How does a small helical protein grip a surface made largely of greasy side chains and exposed backbone? Nonpolar groups must fit closely, while polar groups that lose their water need new partners. The target here was subunit E of a bacterial Na+/H+ antiporter, and the binder had 68 residues. All structures and binding outcomes were computed, and none was measured.

Target sequence: MSKLIANFLLAGAWAAAIQPFNAANLAVGFALGYIVLWVASPSDRESPYFKKVFKGIGFAFFTLKELVVANIKMAVWTVMPLKRLRPMILAVPIQEDLTDTEITILSSLITLTPGTLTMDVSENRRYLFIHFMHVDDPEEAKRDVAEGFQRRLLEVTR

Starting binder: SEREEKRKKIEEKVAKVMKKVFLEAILAFLKDGNPFSFFFFFFQGNPEEVLPLAAEVDQDELEELAEQ

Each variant was made from the running best and compared with it. Residues named below with numbers up to 66 are the binder's, and those from 67 onward are the target's.

The first variant was K19R, in the binder's first helix. K19 hydrogen-bonded to the backbone of target T78 and M80 and lay against T78 and M133. The mutation was predicted to strengthen the interaction, and it became the running best. Arginine kept those contacts, added a hydrogen bond to the W77 backbone and reached L82. Its broad guanidinium group probably served the backbone carbonyls better than lysine's single amine.

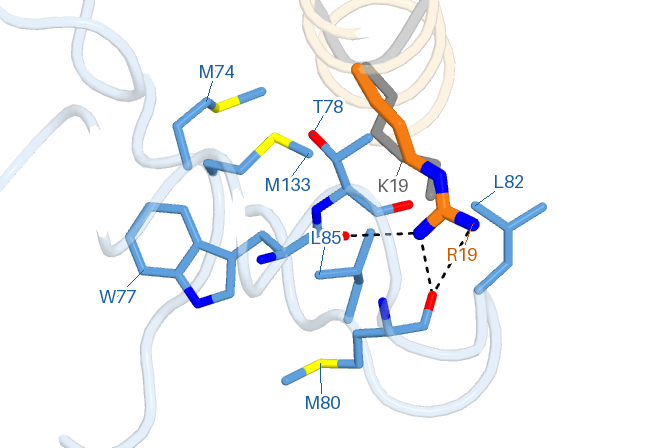
K19R beside target W77, T78, M80, L82 and M133, with the old side chain gray, the new one orange and target residues blue. Here and below, any dashes link polar atoms that lie close in one sampled model; the discussion ignores those that don't recur across predictions.

Next came F43M/L51F/V57L. In the second helix, F43 touched target L67 and L51 grazed L117, while loop residue V57 rested on M119. The modelled binder held about as tightly as the running best, which stayed. F51 gained packing against T111 and L117, L57 remained on M119, and M43 only brushed L112. Small gains and losses may have cancelled.

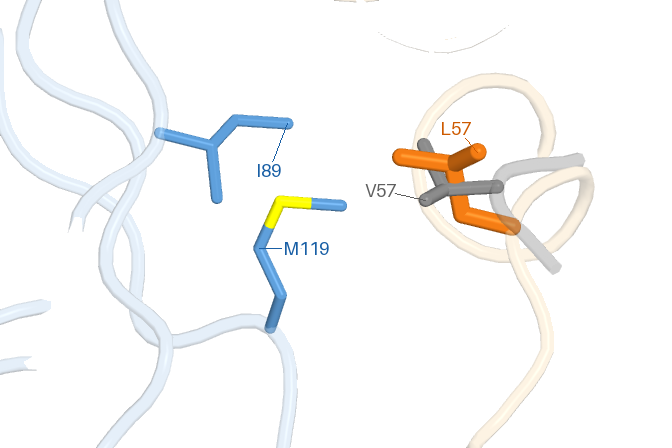
V57L near target I89 and M119.

R19D/L62Y/E63H replaced the arginine and two third-helix residues. L62 lay on target F129, and E63 touched S122, E123 and F129 while hydrogen-bonding to the E123 backbone. Predicted binding was greatly impaired, and the variant was dropped. No reliable bound arrangement emerged. Aspartate, short and negative, cannot donate arginine's hydrogen bonds, making it a plausible but unproven culprit.

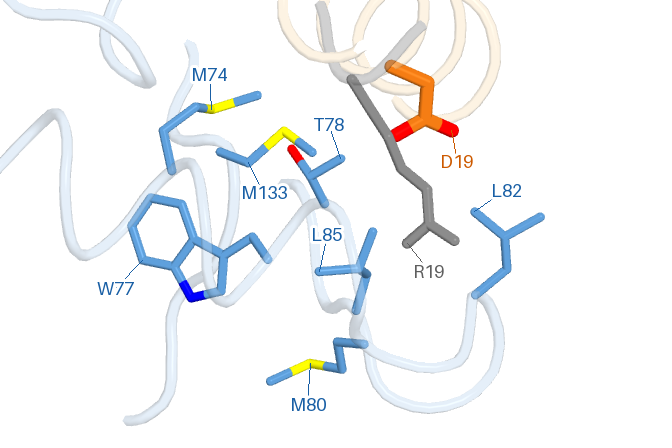
R19D laid onto the earlier design's pose, near target W77, T78 and M80.

In E11I/M18F/L62M, the old E11 sat against target P87, M88, I89 and H131 and hydrogen-bonded to the I89 backbone. M18 touched L117 and M133, and L62 touched F129. The computed interaction weakened, so these mutations were discarded. I11 kept the packing but lost the bond to I89, and F18 lost M133. Those losses may have outweighed the new reach of M62 to M119.

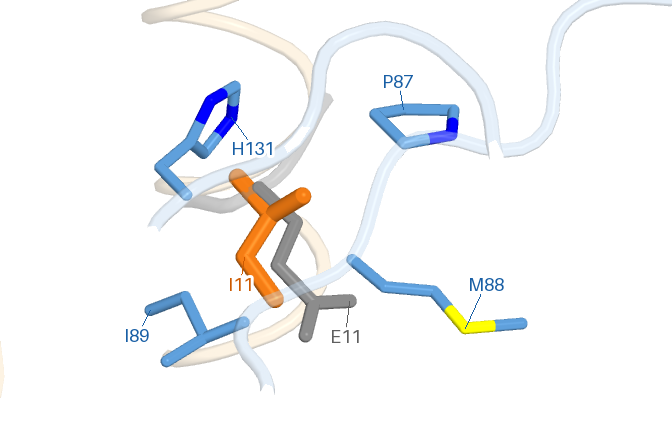
E11I among target P87, M88, I89 and H131.

F22W/N46I/A66I changed all three helices. F22 lay on target M74 and A75, N46 hydrogen-bonded to the backbone of T111, T113, G115 and T116, and A66 touched Y127 and F129. The variant was expected to bind about as tightly as the running best and was not kept. W22 added a hydrogen bond to N71 and packing on T78 and P114, and I66 kept alanine's partners. I46 traded its hydrogen bonds for contact with L117, possibly offsetting a gain.

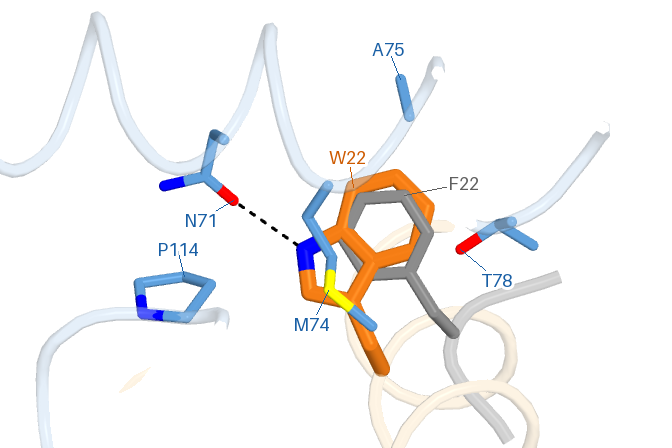
F22W with target N71, M74, A75, T78 and P114.

N46I was then tried alone, replacing the same backbone-binding asparagine. It impaired predicted binding and was set aside. Packing on target L117 apparently could not repay the lost hydrogen bonds in this setting. By inference, F22W, A66I or both had compensated in the previous variant.

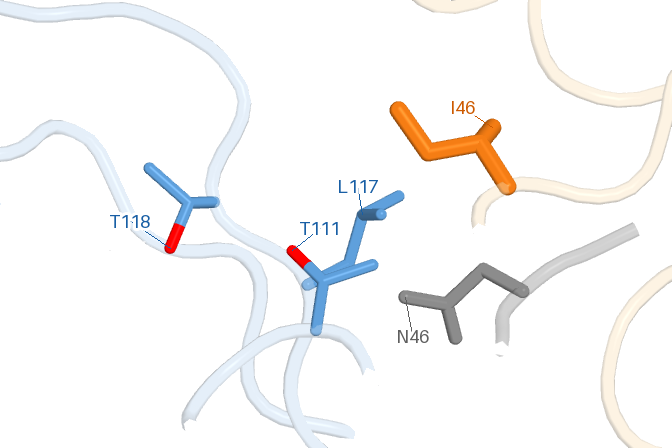
N46I near target T111, L117 and T118, with the old binder laid onto the new pose.

F43M/P47E/V50L altered the second helix, where F43 touched target L67, P47 had no lasting contact and V50 grazed L117. The predicted interaction strengthened, and this became the running best. M43 settled on L112, while E47 and L50 added no steady contact. Elsewhere, M18 gained G115 and T116, and N46 lost its bonds to them. F43M had appeared earlier without a net gain, so removing proline may have helped reseat the helix, though no mutation was isolated.

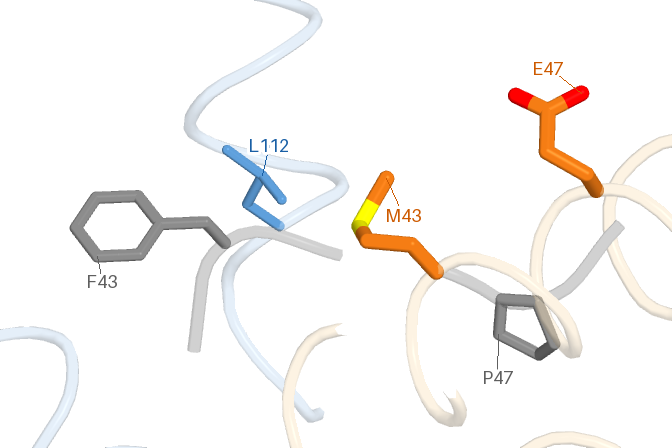
F43M and P47E with target L112, the old binder laid onto the new pose.

R19Y/E63H/L65Y followed. R19 bonded to the backbone of target T78 and M80, E63 lay along S122, E123 and F129, and L65 touched I89. The modelled binder held less tightly and was dropped. Y65 added F129, but H63 retained only E123, and Y19 merely rested on T78. Losing arginine's hydrogen bonds was again a likely cost.

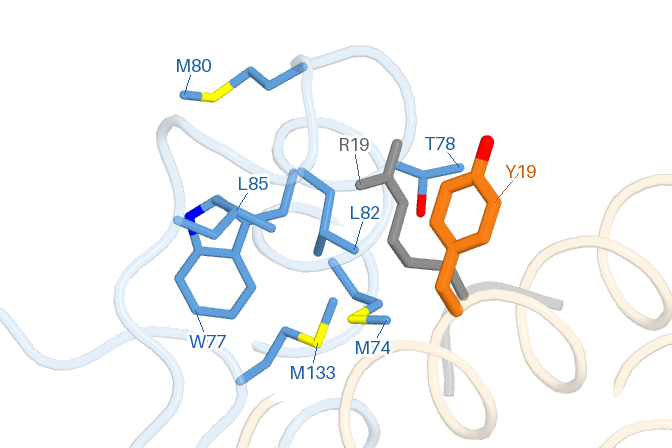
R19Y beside target T78, M80, L82 and M133.

E63L replaced a glutamate that bonded to the backbone of target E123 but also sat near its negative charge. It made no clear difference to predicted binding and was not adopted. Leucine only skimmed F129. Relief from repulsion may have balanced the lost contacts.

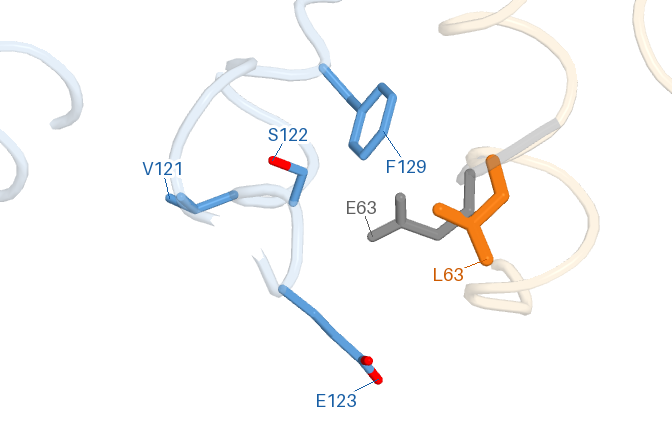
E63L near target S122, E123 and F129.

In F38M/L50M/L62K, the original residues touched target N71, grazed L117 and lay on F129, respectively. The computed interaction was essentially unchanged, and the running best stood. K62 formed a salt bridge with D120 while staying on F129, and both methionines made only glancing contact. An exposed ion pair competes with water, which may have limited its value.

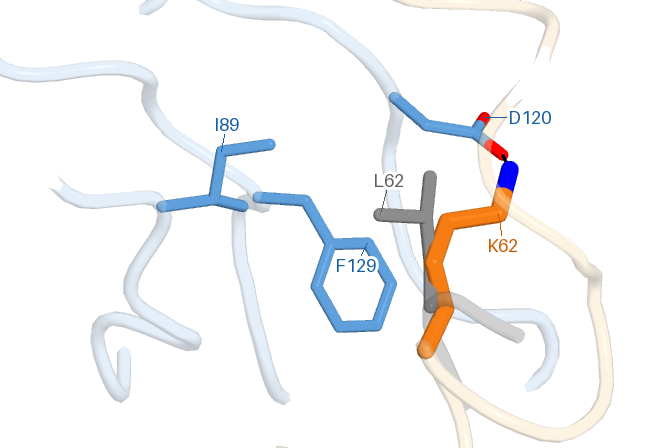
L62K with target I89, D120 and F129.

F22L/A54F/A66F shrank one side chain and enlarged two. F22 covered target N71, M74, A75 and P114, A54 touched M119, and A66 touched Y127 and F129. The variant was expected to bind far less tightly and was discarded. Its placement on the target was too uncertain to read contacts from. Lost aromatic coverage or crowding where alanines had been could be responsible.

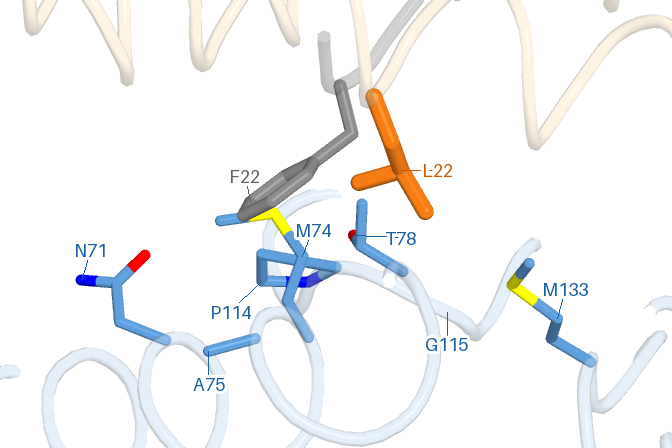
F22L near target N71, M74, A75 and P114.

F42Q put a polar group in place of a ring lying on target L112 and P114. Predicted binding hardly changed, and the mutation was not kept. Glutamine found no steady partner, suggesting that the ring's contacts were dispensable here.

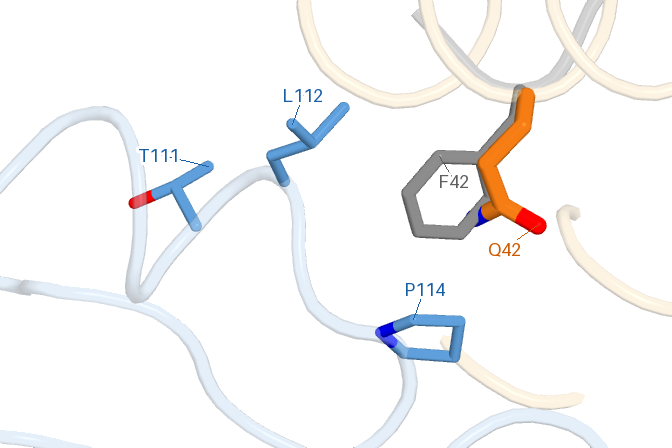
F42Q near target T111, L112 and P114.

A15F/M18L/E63M came next. A15 fitted against target P87 and M133, M18 spanned G115, T116, L117, H131 and M133, and E63 lay by S122, E123 and F129. The modelled interaction weakened greatly, and the variant was dropped. F15 left P87 for L82 and L85, L18 kept only G115, and M63 only F129. R19 also lost its bond to M80. Bulk at 15 and shorter reach at 18 may together have unseated the first helix.

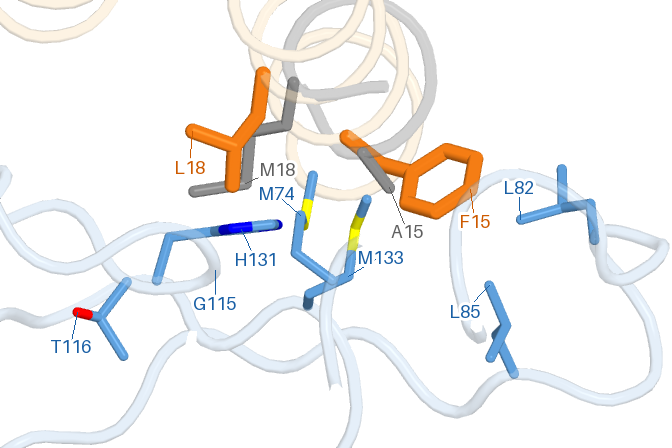
M18L and A15F among target L82, L85, G115, H131 and M133.

E63N swapped the glutamate beside target E123 for a shorter, neutral amide. The binder was expected to hold about as tightly as before, and the running best remained. Asparagine scarcely reached F129. Like leucine, it suggested that glutamate offered little net benefit here.

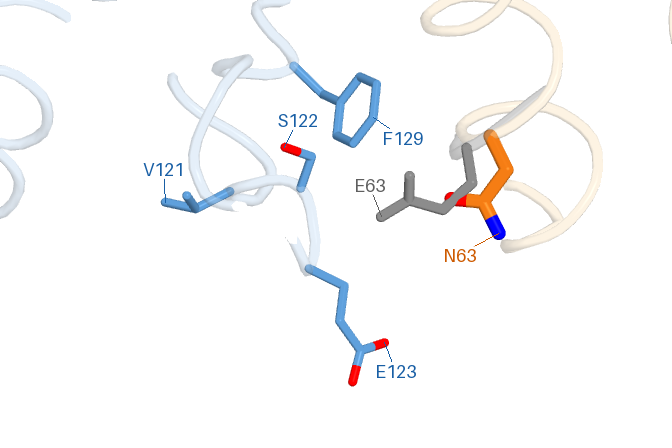
E63N near target S122, E123 and F129.

V14L/V57L/A66I enlarged three nonpolar residues, which touched target H131, M119 and the Y127 and F129 pair, respectively. Predicted binding improved, giving a new running best. L14 reached M119 as well as H131, I66 stayed on both rings, and L57 made only light contact. L62 gained M119 and L65 gained F129. Modest enlargement probably filled space over the target's strands, though the credit could not be divided.

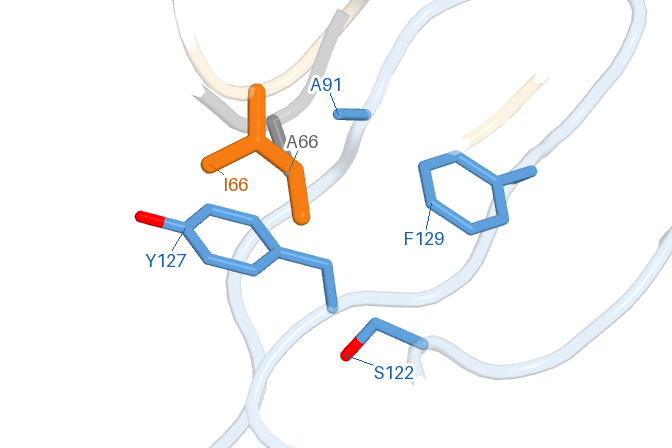
A66I beside target A91, S122, Y127 and F129.

In F22W/F40H/N46I, F22 covered target N71, M74, A75 and P114, F40 had no steady partner, and N46 by now bonded only to the T111 backbone. The computed interaction strengthened, and the mutations were kept. W22 again hydrogen-bonded to N71 and reached T78, I46 rested on T111, and H40 stayed clear of the target. With less hydrogen bonding left to lose, N46I probably cost less than before, which may have let a gain from tryptophan show.

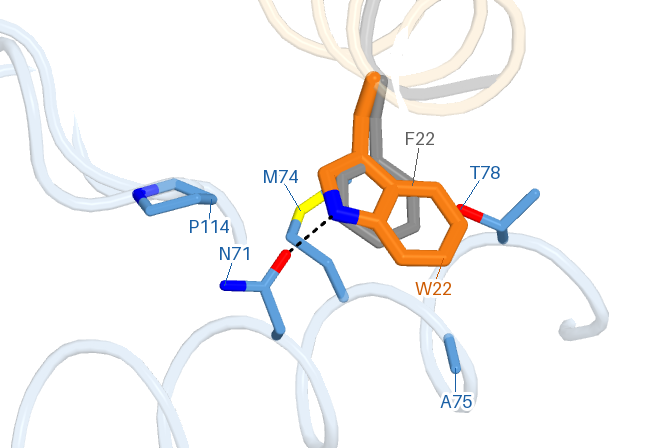
F22W against target N71, M74, A75, T78 and P114.

That variant was the best overall. It carried V14L/K19R/F22W/F40H/F43M/N46I/P47E/V50L/V57L/A66I, had a confidently modelled interface, and was predicted to bind far better than the start.

Final binder: SEREEKRKKIEEKLAKVMRKVWLEAILAFLKDGNPFSFFHFFMQGIEEELLPLAAELDQDELEELIEQ

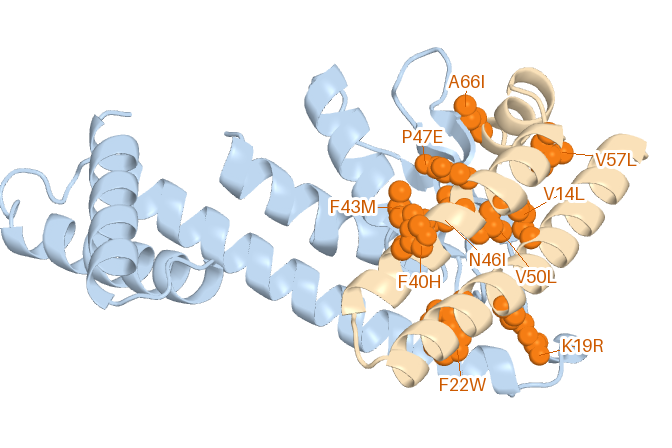
The final complex, with the target pale blue, the binder pale orange and side chains that differ from the start as orange spheres.

For this target, the predictions favored a closely fitted first helix. The clearest case was arginine at binder position 19, donating hydrogen bonds to the backbone of target T78 and M80. Less certainly, since they were tested in combinations, the models favored glutamate at 11 by I89, small alanine at 15, flexible methionine at 18, and a large aromatic at 22, where tryptophan could also bond to N71. Medium nonpolar side chains at 14, 62, 65 and 66 suited the strand surface of I89, M119, Y127, F129 and H131, and methionine at 43 suited L112. Positions 42 and 63 tolerated the single changes tried. The predictions argued against giving up arginine at 19, against combinations placing phenylalanine at 15, 54 or 66, and against removing asparagine at 46 while it was extensively bonded to the target's backbone.